Designing a nanobody against a hemerythrin-like protein

A tryptophan is the landmark of this site, sitting on a helix that also offers aliphatic side chains and several acidic ones. The target is a hemerythrin-like domain-containing protein from a Deltaproteobacteria bacterium, possibly just one domain of it, and the binder is a 125-residue nanobody. All structures and binding effects described here come from prediction rather than measurement.

Target sequence: MTSFDALESAHRDIVPRLQMLCDAVRDAGEKDQLVFFDEIRVRIEKAHSVDELLEPFMALSTSAFRGFAMNWESIAILDEVLETSSHISEILARGEETVH

Starting nanobody: QVQLVESGGGSVQAGGSLRLSCAASGRTSSLYTMAWFRQAPGKERENVAVIYLRTGLLYYAESVKGRFTISRDNAKNTVYLQMNSLKPEDTAVYYCAATGRYSRESPGPDEFDYWGQGTQVTVSS

Numbering is sequential along each chain, with no antibody scheme. At the start, the binder's CDR2 lies against the target's W72, I75, L78 and L82, with Y32 of CDR1 and T55 of CDR2 hydrogen-bonding to target D79. CDR3 reaches target W72 and E80. Every mutation is made in the binder, and each design is built on and compared with the template, the best design so far.

1. Can the S106N design out-bind the template? Result: No, it is predicted to fall short. S106, in CDR3, rests against target W72. With the larger asparagine, the complex cannot be modelled reliably, so there are no new contacts to explain the loss. Serine stays.

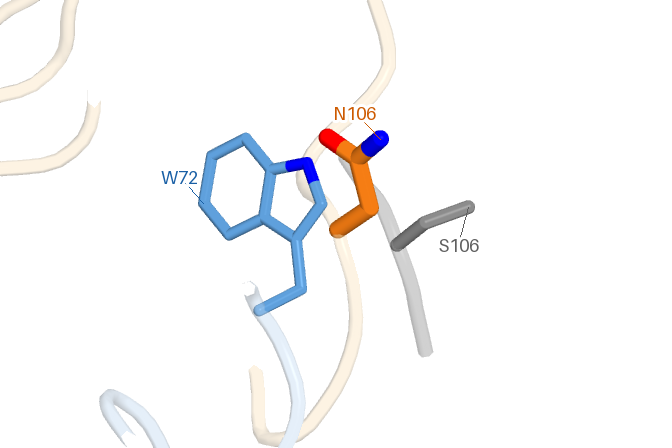
S106N near target W72, with the old side chain in gray, the new one in orange and target residues in blue. These views use one predicted model apiece and draw its polar contacts as dashes; the text goes by what most predictions agree on, which may be fewer bonds.

2. Claim: L57W+S106M makes a better binder than the template. Agree or disagree? Result: Disagree; it is predicted to bind far worse. L57, in CDR2, nestles among target A64, I75, L78, D79 and L82, while S106 lies against W72. Both replacements add bulk, and no convincing binding arrangement emerges. Crowding is plausible, but neither mutation can be blamed individually. Both are dropped.

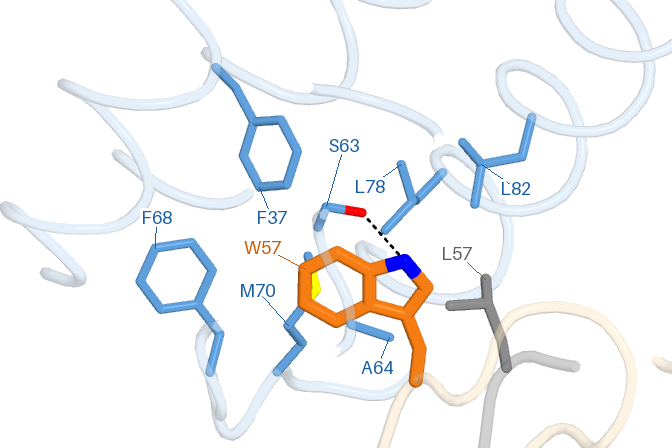
L57W with target F37, S63, A64, F68, M70, L78 and L82.

3. Does Y32H hurt binding? Result: No, it is predicted to help. Tyrosine and histidine at this CDR1 position both hydrogen-bond to target D79. The smaller ring may present its donor to the carboxylate more comfortably, though the contacts alone do not explain the gain. Y32H enters the template.

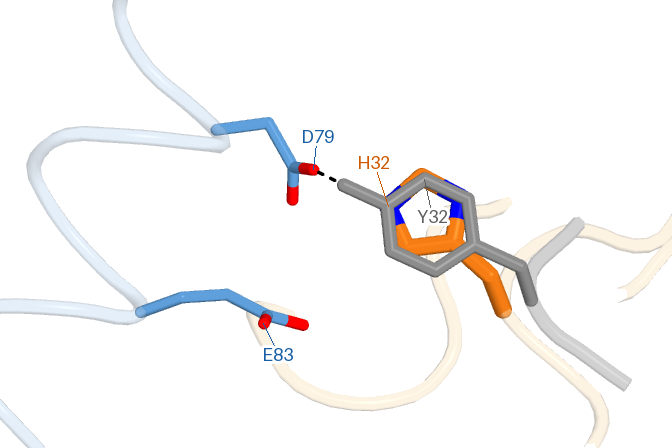
Y32H with target D79 and E83.

4. How does T55P+G56A affect affinity for the target? Result: Predicted affinity drops sharply. In the template, T55 hydrogen-bonds to target D79 and lies against L82 and E83, while G56 just grazes A64. The new design has no dependable docked structure. Proline cannot donate a hydrogen bond, and both mutations restrict the CDR2 backbone, so either could be responsible. The template stands.

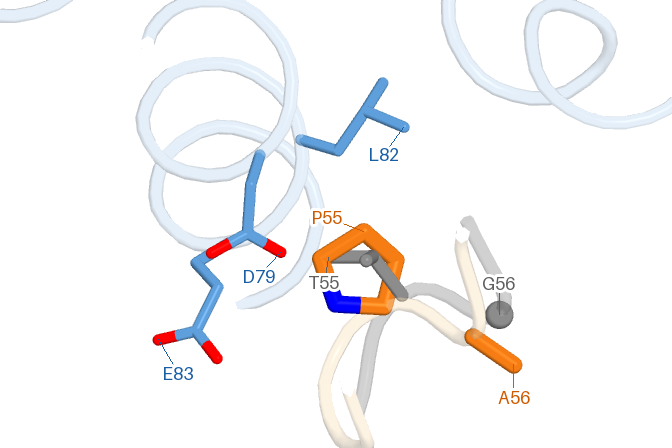
T55P+G56A laid onto the earlier design's pose, with target D79, L82 and E83.

5. Can Y59A+S103A out-bind the template? Result: No, the prediction is roughly a tie. Y59, in CDR2, touches only target W72 in this template, whereas alanine meets W72 and I75. Position 103 in CDR3 remains peripheral. Elsewhere, binder N47 gains contact with W72, Y52 loses it, and R104 gives up both its backbone hydrogen bond to W72 and its closeness to the like-charged target R17. These changes may offset one another. Neither mutation is kept.

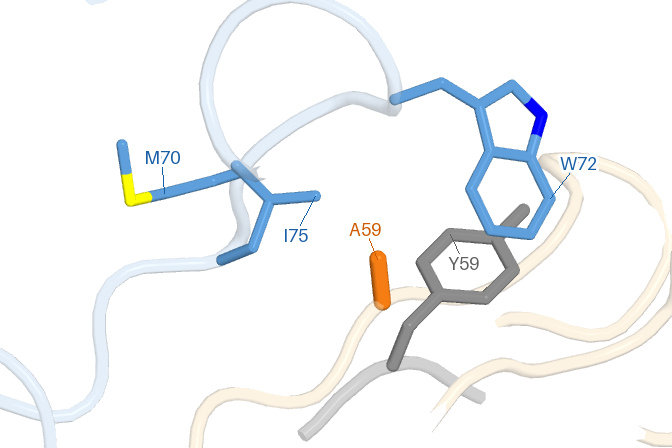
Y59A with target M70, W72 and I75.

6. Claim: the L57R design binds better than the template. Agree or disagree? Result: Disagree; its modelled binding is much weaker. Leucine occupies a largely nonpolar patch formed by target A64, I75, L78 and L82. With arginine, the binder cannot be placed with any confidence. Burying a long, charged side chain here is probably costly, even with target D79 nearby. Leucine stays.

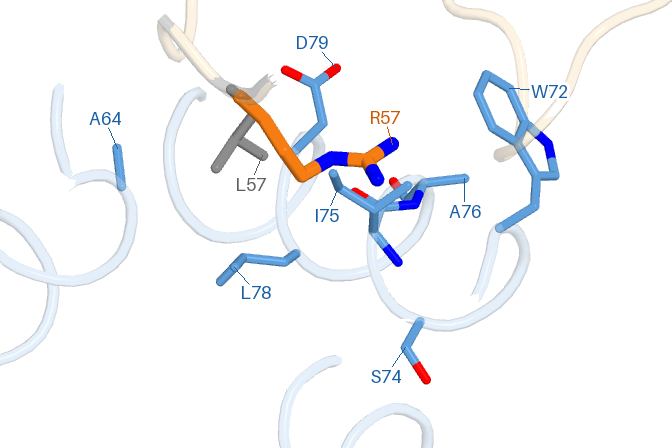
L57R laid onto the earlier design's pose, with target A64, W72, S74, I75, A76, L78 and D79.

7. Does Y52F hurt binding? Result: No, it is predicted to help greatly. The CDR2 tyrosine lies against target W72 and D79. Phenylalanine keeps those contacts and adds I75, while binder S106 eases away from W72. The hydroxyl makes no hydrogen bond to the target, so removing it may spare the cost of burying a polar group and let the ring settle closer. Y52F joins Y32H in the template.

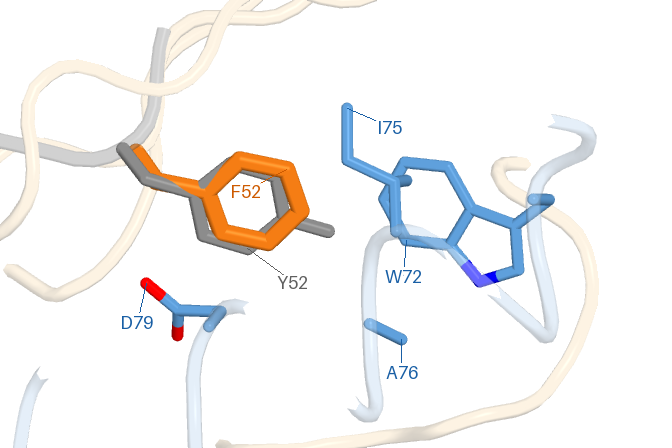
Y52F with target W72, I75, A76 and D79.

8. What does L57I do to affinity? Result: Computed affinity falls steeply. Isoleucine still meets target I75, L78, D79 and L82, but no longer reaches A64. It has the same atoms as leucine and branches closer to the backbone, which suggests that this patch selects for shape as well as hydrophobicity. The mutation is discarded.

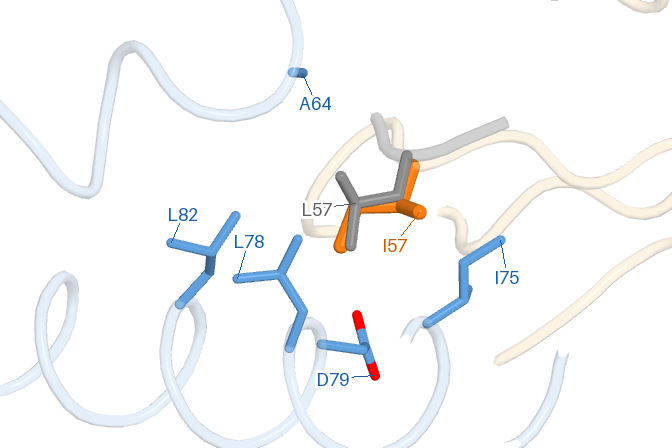
L57I with target A64, I75, L78, D79 and L82.

9. Can the Y59Q design out-bind the template? Result: No, it is expected to bind more weakly. Y59 now lies across target N71, W72 and I75. Glutamine keeps W72 and I75 and gains a hydrogen bond to the backbone of target M70, but loses N71. The new bond apparently does not repay the loss of the ring's broad contact in this template. Tyrosine stays.

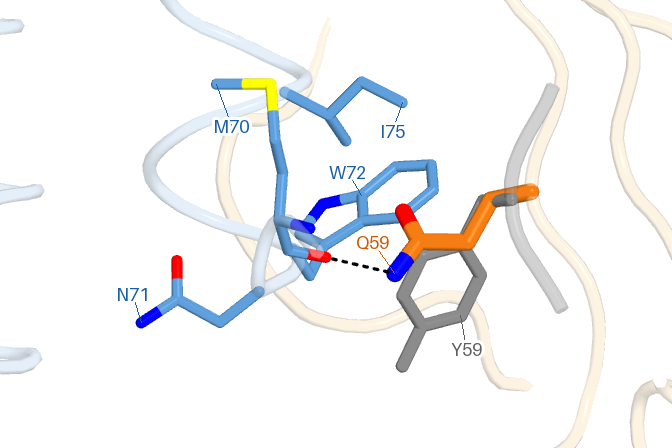
Y59Q with target M70, N71, W72 and I75.

10. Claim: S106N improves on the present template. Agree or disagree? Result: Disagree; predicted binding is about equal. Serine and asparagine both merely brush target W72. The same mutation was unfavorable in design 1, where S106 sat closer to the tryptophan, so its effect seems to depend on the surrounding interface. It is not adopted.

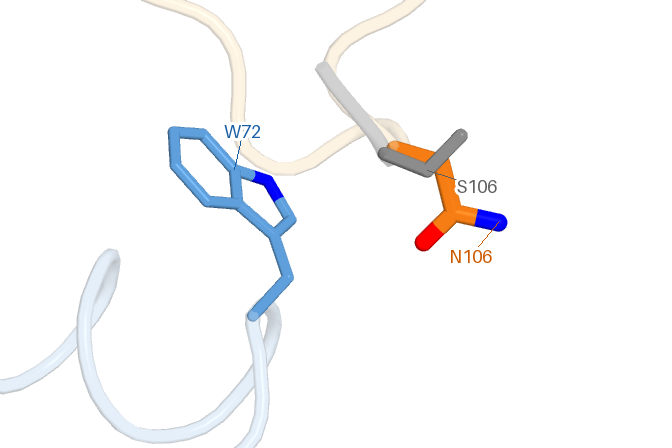
S106N with target W72.

11. Does S106N+G108S hurt binding? Result: No, modelled binding is essentially unchanged. Position 106 again only skims target W72, and neither glycine nor serine at 108 holds a lasting contact with the target. Binder Y102 picks up target A76, with no evident benefit. This stretch of CDR3 seems to tolerate small polar side chains here. The template is unchanged.

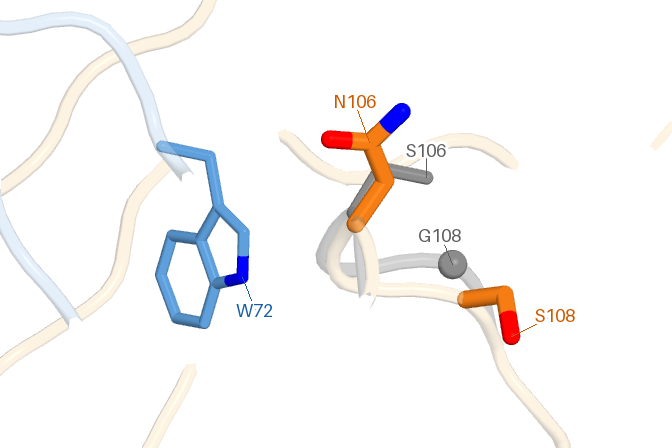
S106N+G108S with target W72.

12. How does G100R affect affinity? Result: There is no discernible effect on predicted affinity. Neither glycine nor arginine at this CDR3 position engages the target consistently. A positive charge might seem suited to an acidic site, but this one finds no partner. It is not carried forward from this design.

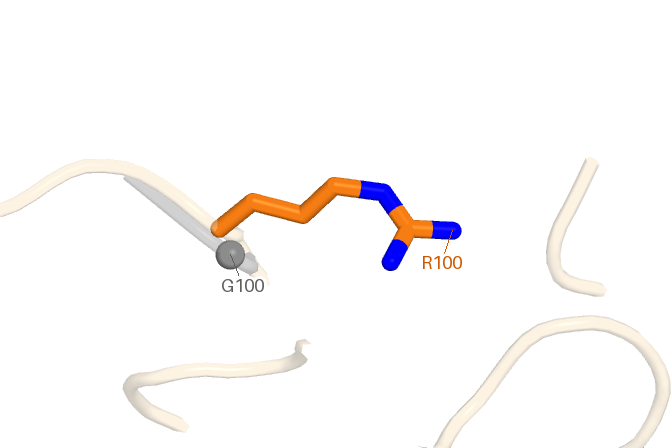
G100R, with no target residue close enough to be drawn.

13. Can L57M+R104A out-bind the template? Result: No, it is predicted to fall far short. Methionine retains target A64, I75, L78 and L82 but loses D79. R104, in CDR3, forms a salt bridge with target E80, touches M20 and A76, and hydrogen-bonds through its backbone to W72. Alanine leaves only glancing contacts, and binder E105 loses its own backbone bond to W72. Relief from the like-charged target R17 and a new contact between binder Y102 and target A76 evidently do not compensate. The two mutations' shares cannot be separated, and both are dropped.

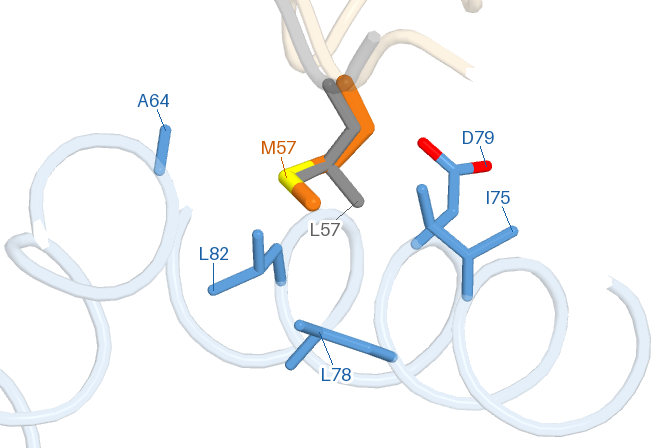
L57M with target A64, I75, L78, D79 and L82.

14. Claim: L57F+S103T makes a better binder than the template. Agree or disagree? Result: Disagree; computed binding is far weaker. Phenylalanine keeps target A64, I75 and L78 but trades D79 and L82 for S63 and M70. Threonine at 103 stays as marginal as serine, and binder Y102 gains target E83. A poor fit at 57 would agree with designs 6 and 8, although this pair does not isolate it. Neither is kept.

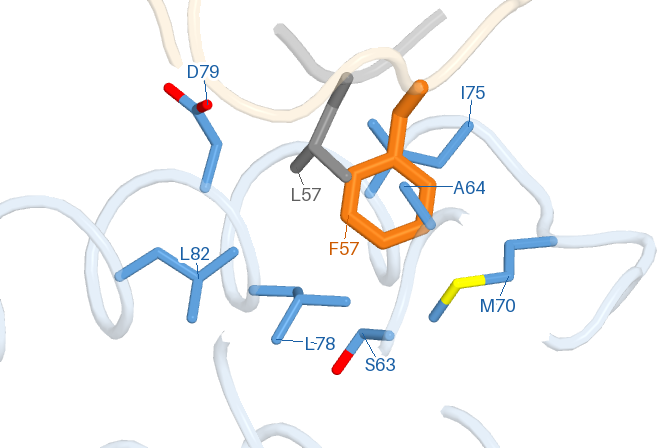
L57F with target S63, A64, M70, I75, L78, D79 and L82.

15. Does F52R hurt binding? Result: Yes, it is predicted to hurt badly. Arginine keeps contact with target W72 and forms a salt bridge with D79, but loses I75. As with tyrosine, the more polar side chain misses I75 and fares worse, suggesting that nonpolar packing matters more here than pairing charges. Phenylalanine stays.

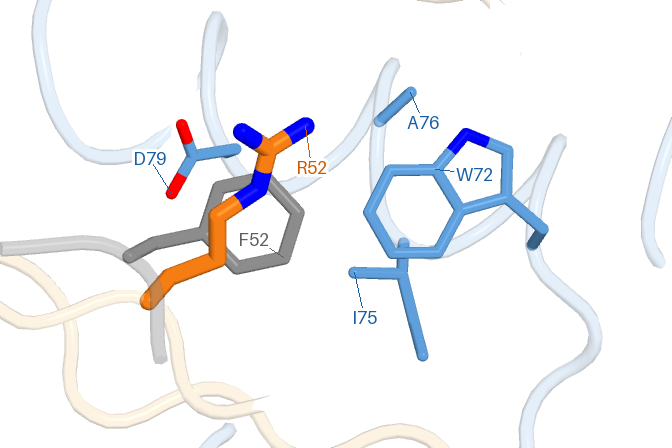
F52R with target W72, I75, A76 and D79.

16. What does G100R+Y102S do to affinity? Result: Predicted affinity increases. Y102, in CDR3, lies against target E80 and hydrogen-bonds to it, whereas serine has no persistent target contact. R100 again finds no partner. Since G100R alone was neutral on this same template, the gain probably comes from Y102S or from the combination. The contacts do not explain why giving up a hydrogen bond helps. Both mutations enter the template.

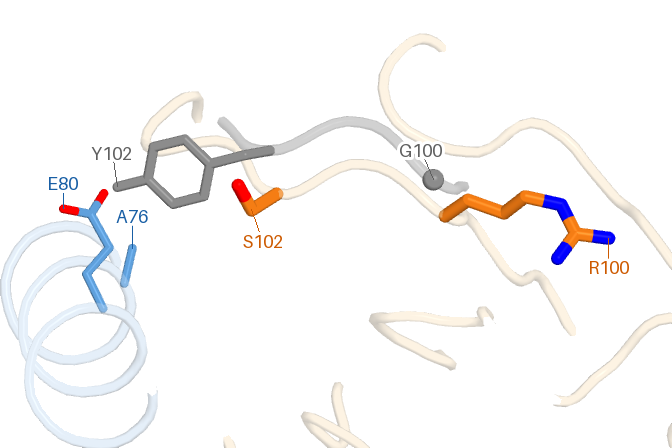
G100R+Y102S with target A76 and E80.

17. Can Y59L+E105M out-bind the template? Result: No, it falls short in the prediction. Leucine keeps target W72 and I75 but loses N71. Methionine at 105 preserves the hydrogen bond to W72, which comes from the backbone, and binder R104 gains target A76. The lost N71 contact echoes design 9, but removing the charge at 105 could also matter. Both are set aside.

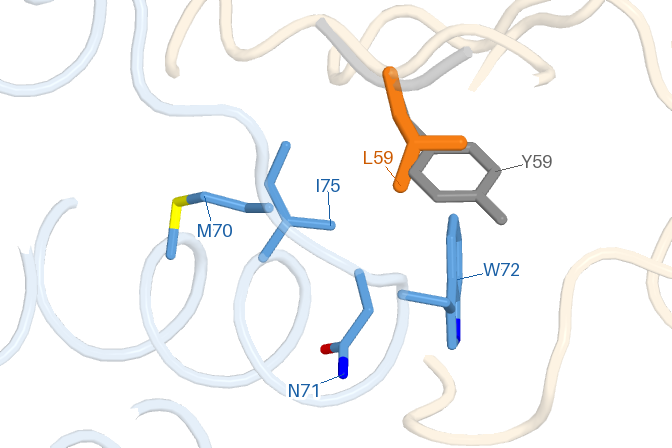
Y59L with target M70, N71, W72 and I75.

18. Claim: the R54P design binds better than the template. Agree or disagree? Result: Disagree; it is expected to bind worse. R54, in CDR2, lies along target E83 and forms a salt bridge with it. Proline makes no stable contact with the target. The lost charge pair is a likely cause, and proline may also strain the loop. Arginine stays.

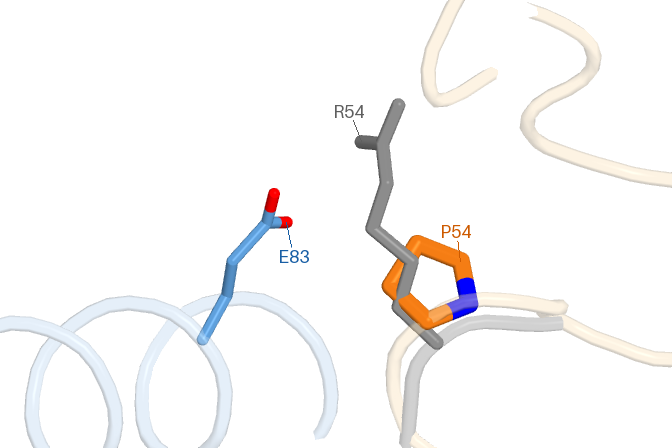
R54P with target E83.

19. Does Y59V hurt binding? Result: Yes, it weakens predicted binding. Valine, like glutamine and leucine, keeps target W72 and I75 while losing N71, and binder R104 again gains target A76. Tyrosine's reach to N71 may be its advantage. That would also fit the tie in design 5, whose template had no such contact to lose, though a second mutation clouds that comparison. Tyrosine stays.

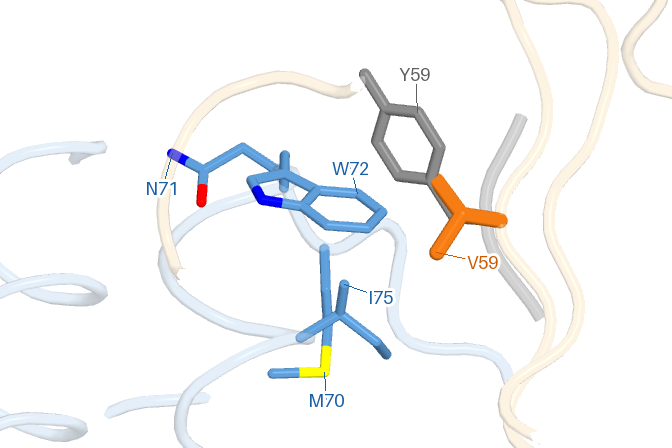
Y59V with target M70, N71, W72 and I75.

The best design overall is design 16, which carries Y32H+Y52F+G100R+Y102S. It is predicted to bind far better than the starting nanobody, and its interface is modelled with confidence.

Final nanobody: QVQLVESGGGSVQAGGSLRLSCAASGRTSSLHTMAWFRQAPGKERENVAVIFLRTGLLYYAESVKGRFTISRDNAKNTVYLQMNSLKPEDTAVYYCAATRRSSRESPGPDEFDYWGQGTQVTVSS

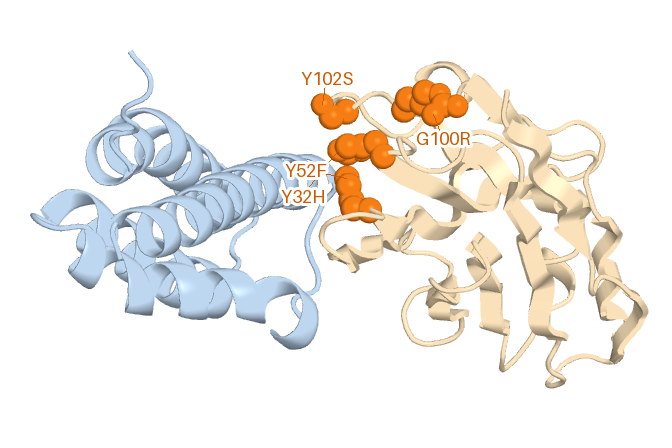
The whole final complex, with the target in pale blue, the binder in pale orange and the side chains that differ from the start as orange spheres.

What does this target want from a binder? The predictions favor a well-fitted nonpolar core in CDR2: phenylalanine at 52 against target W72 and I75, leucine at 57 among target A64, I75, L78 and L82, and tyrosine at 59 reaching target N71. The binder also surrounds target W72 with V50, P107 and backbone hydrogen bonds from positions 104 and 105.

Around that core, the favored design supplies a partner for each of the nearby acids. Binder H32 and T55 hydrogen-bond to target D79, R54 pairs with target E83, and R104 pairs with target E80. Serine at 102, together with arginine at 100, is preferred to the original pair, although neither holds a steady contact. Positions 106 and 108 offer no predicted gain from the changes tried.

The predictions argue against arginine at 52 or 57, against altering the shape of L57 even to isoleucine, and against proline at 54. Designs that replace T55 or R104 also fare badly, though each carries a second mutation. A new hydrogen bond or salt bridge is not expected to pay off here when it costs packing in the core.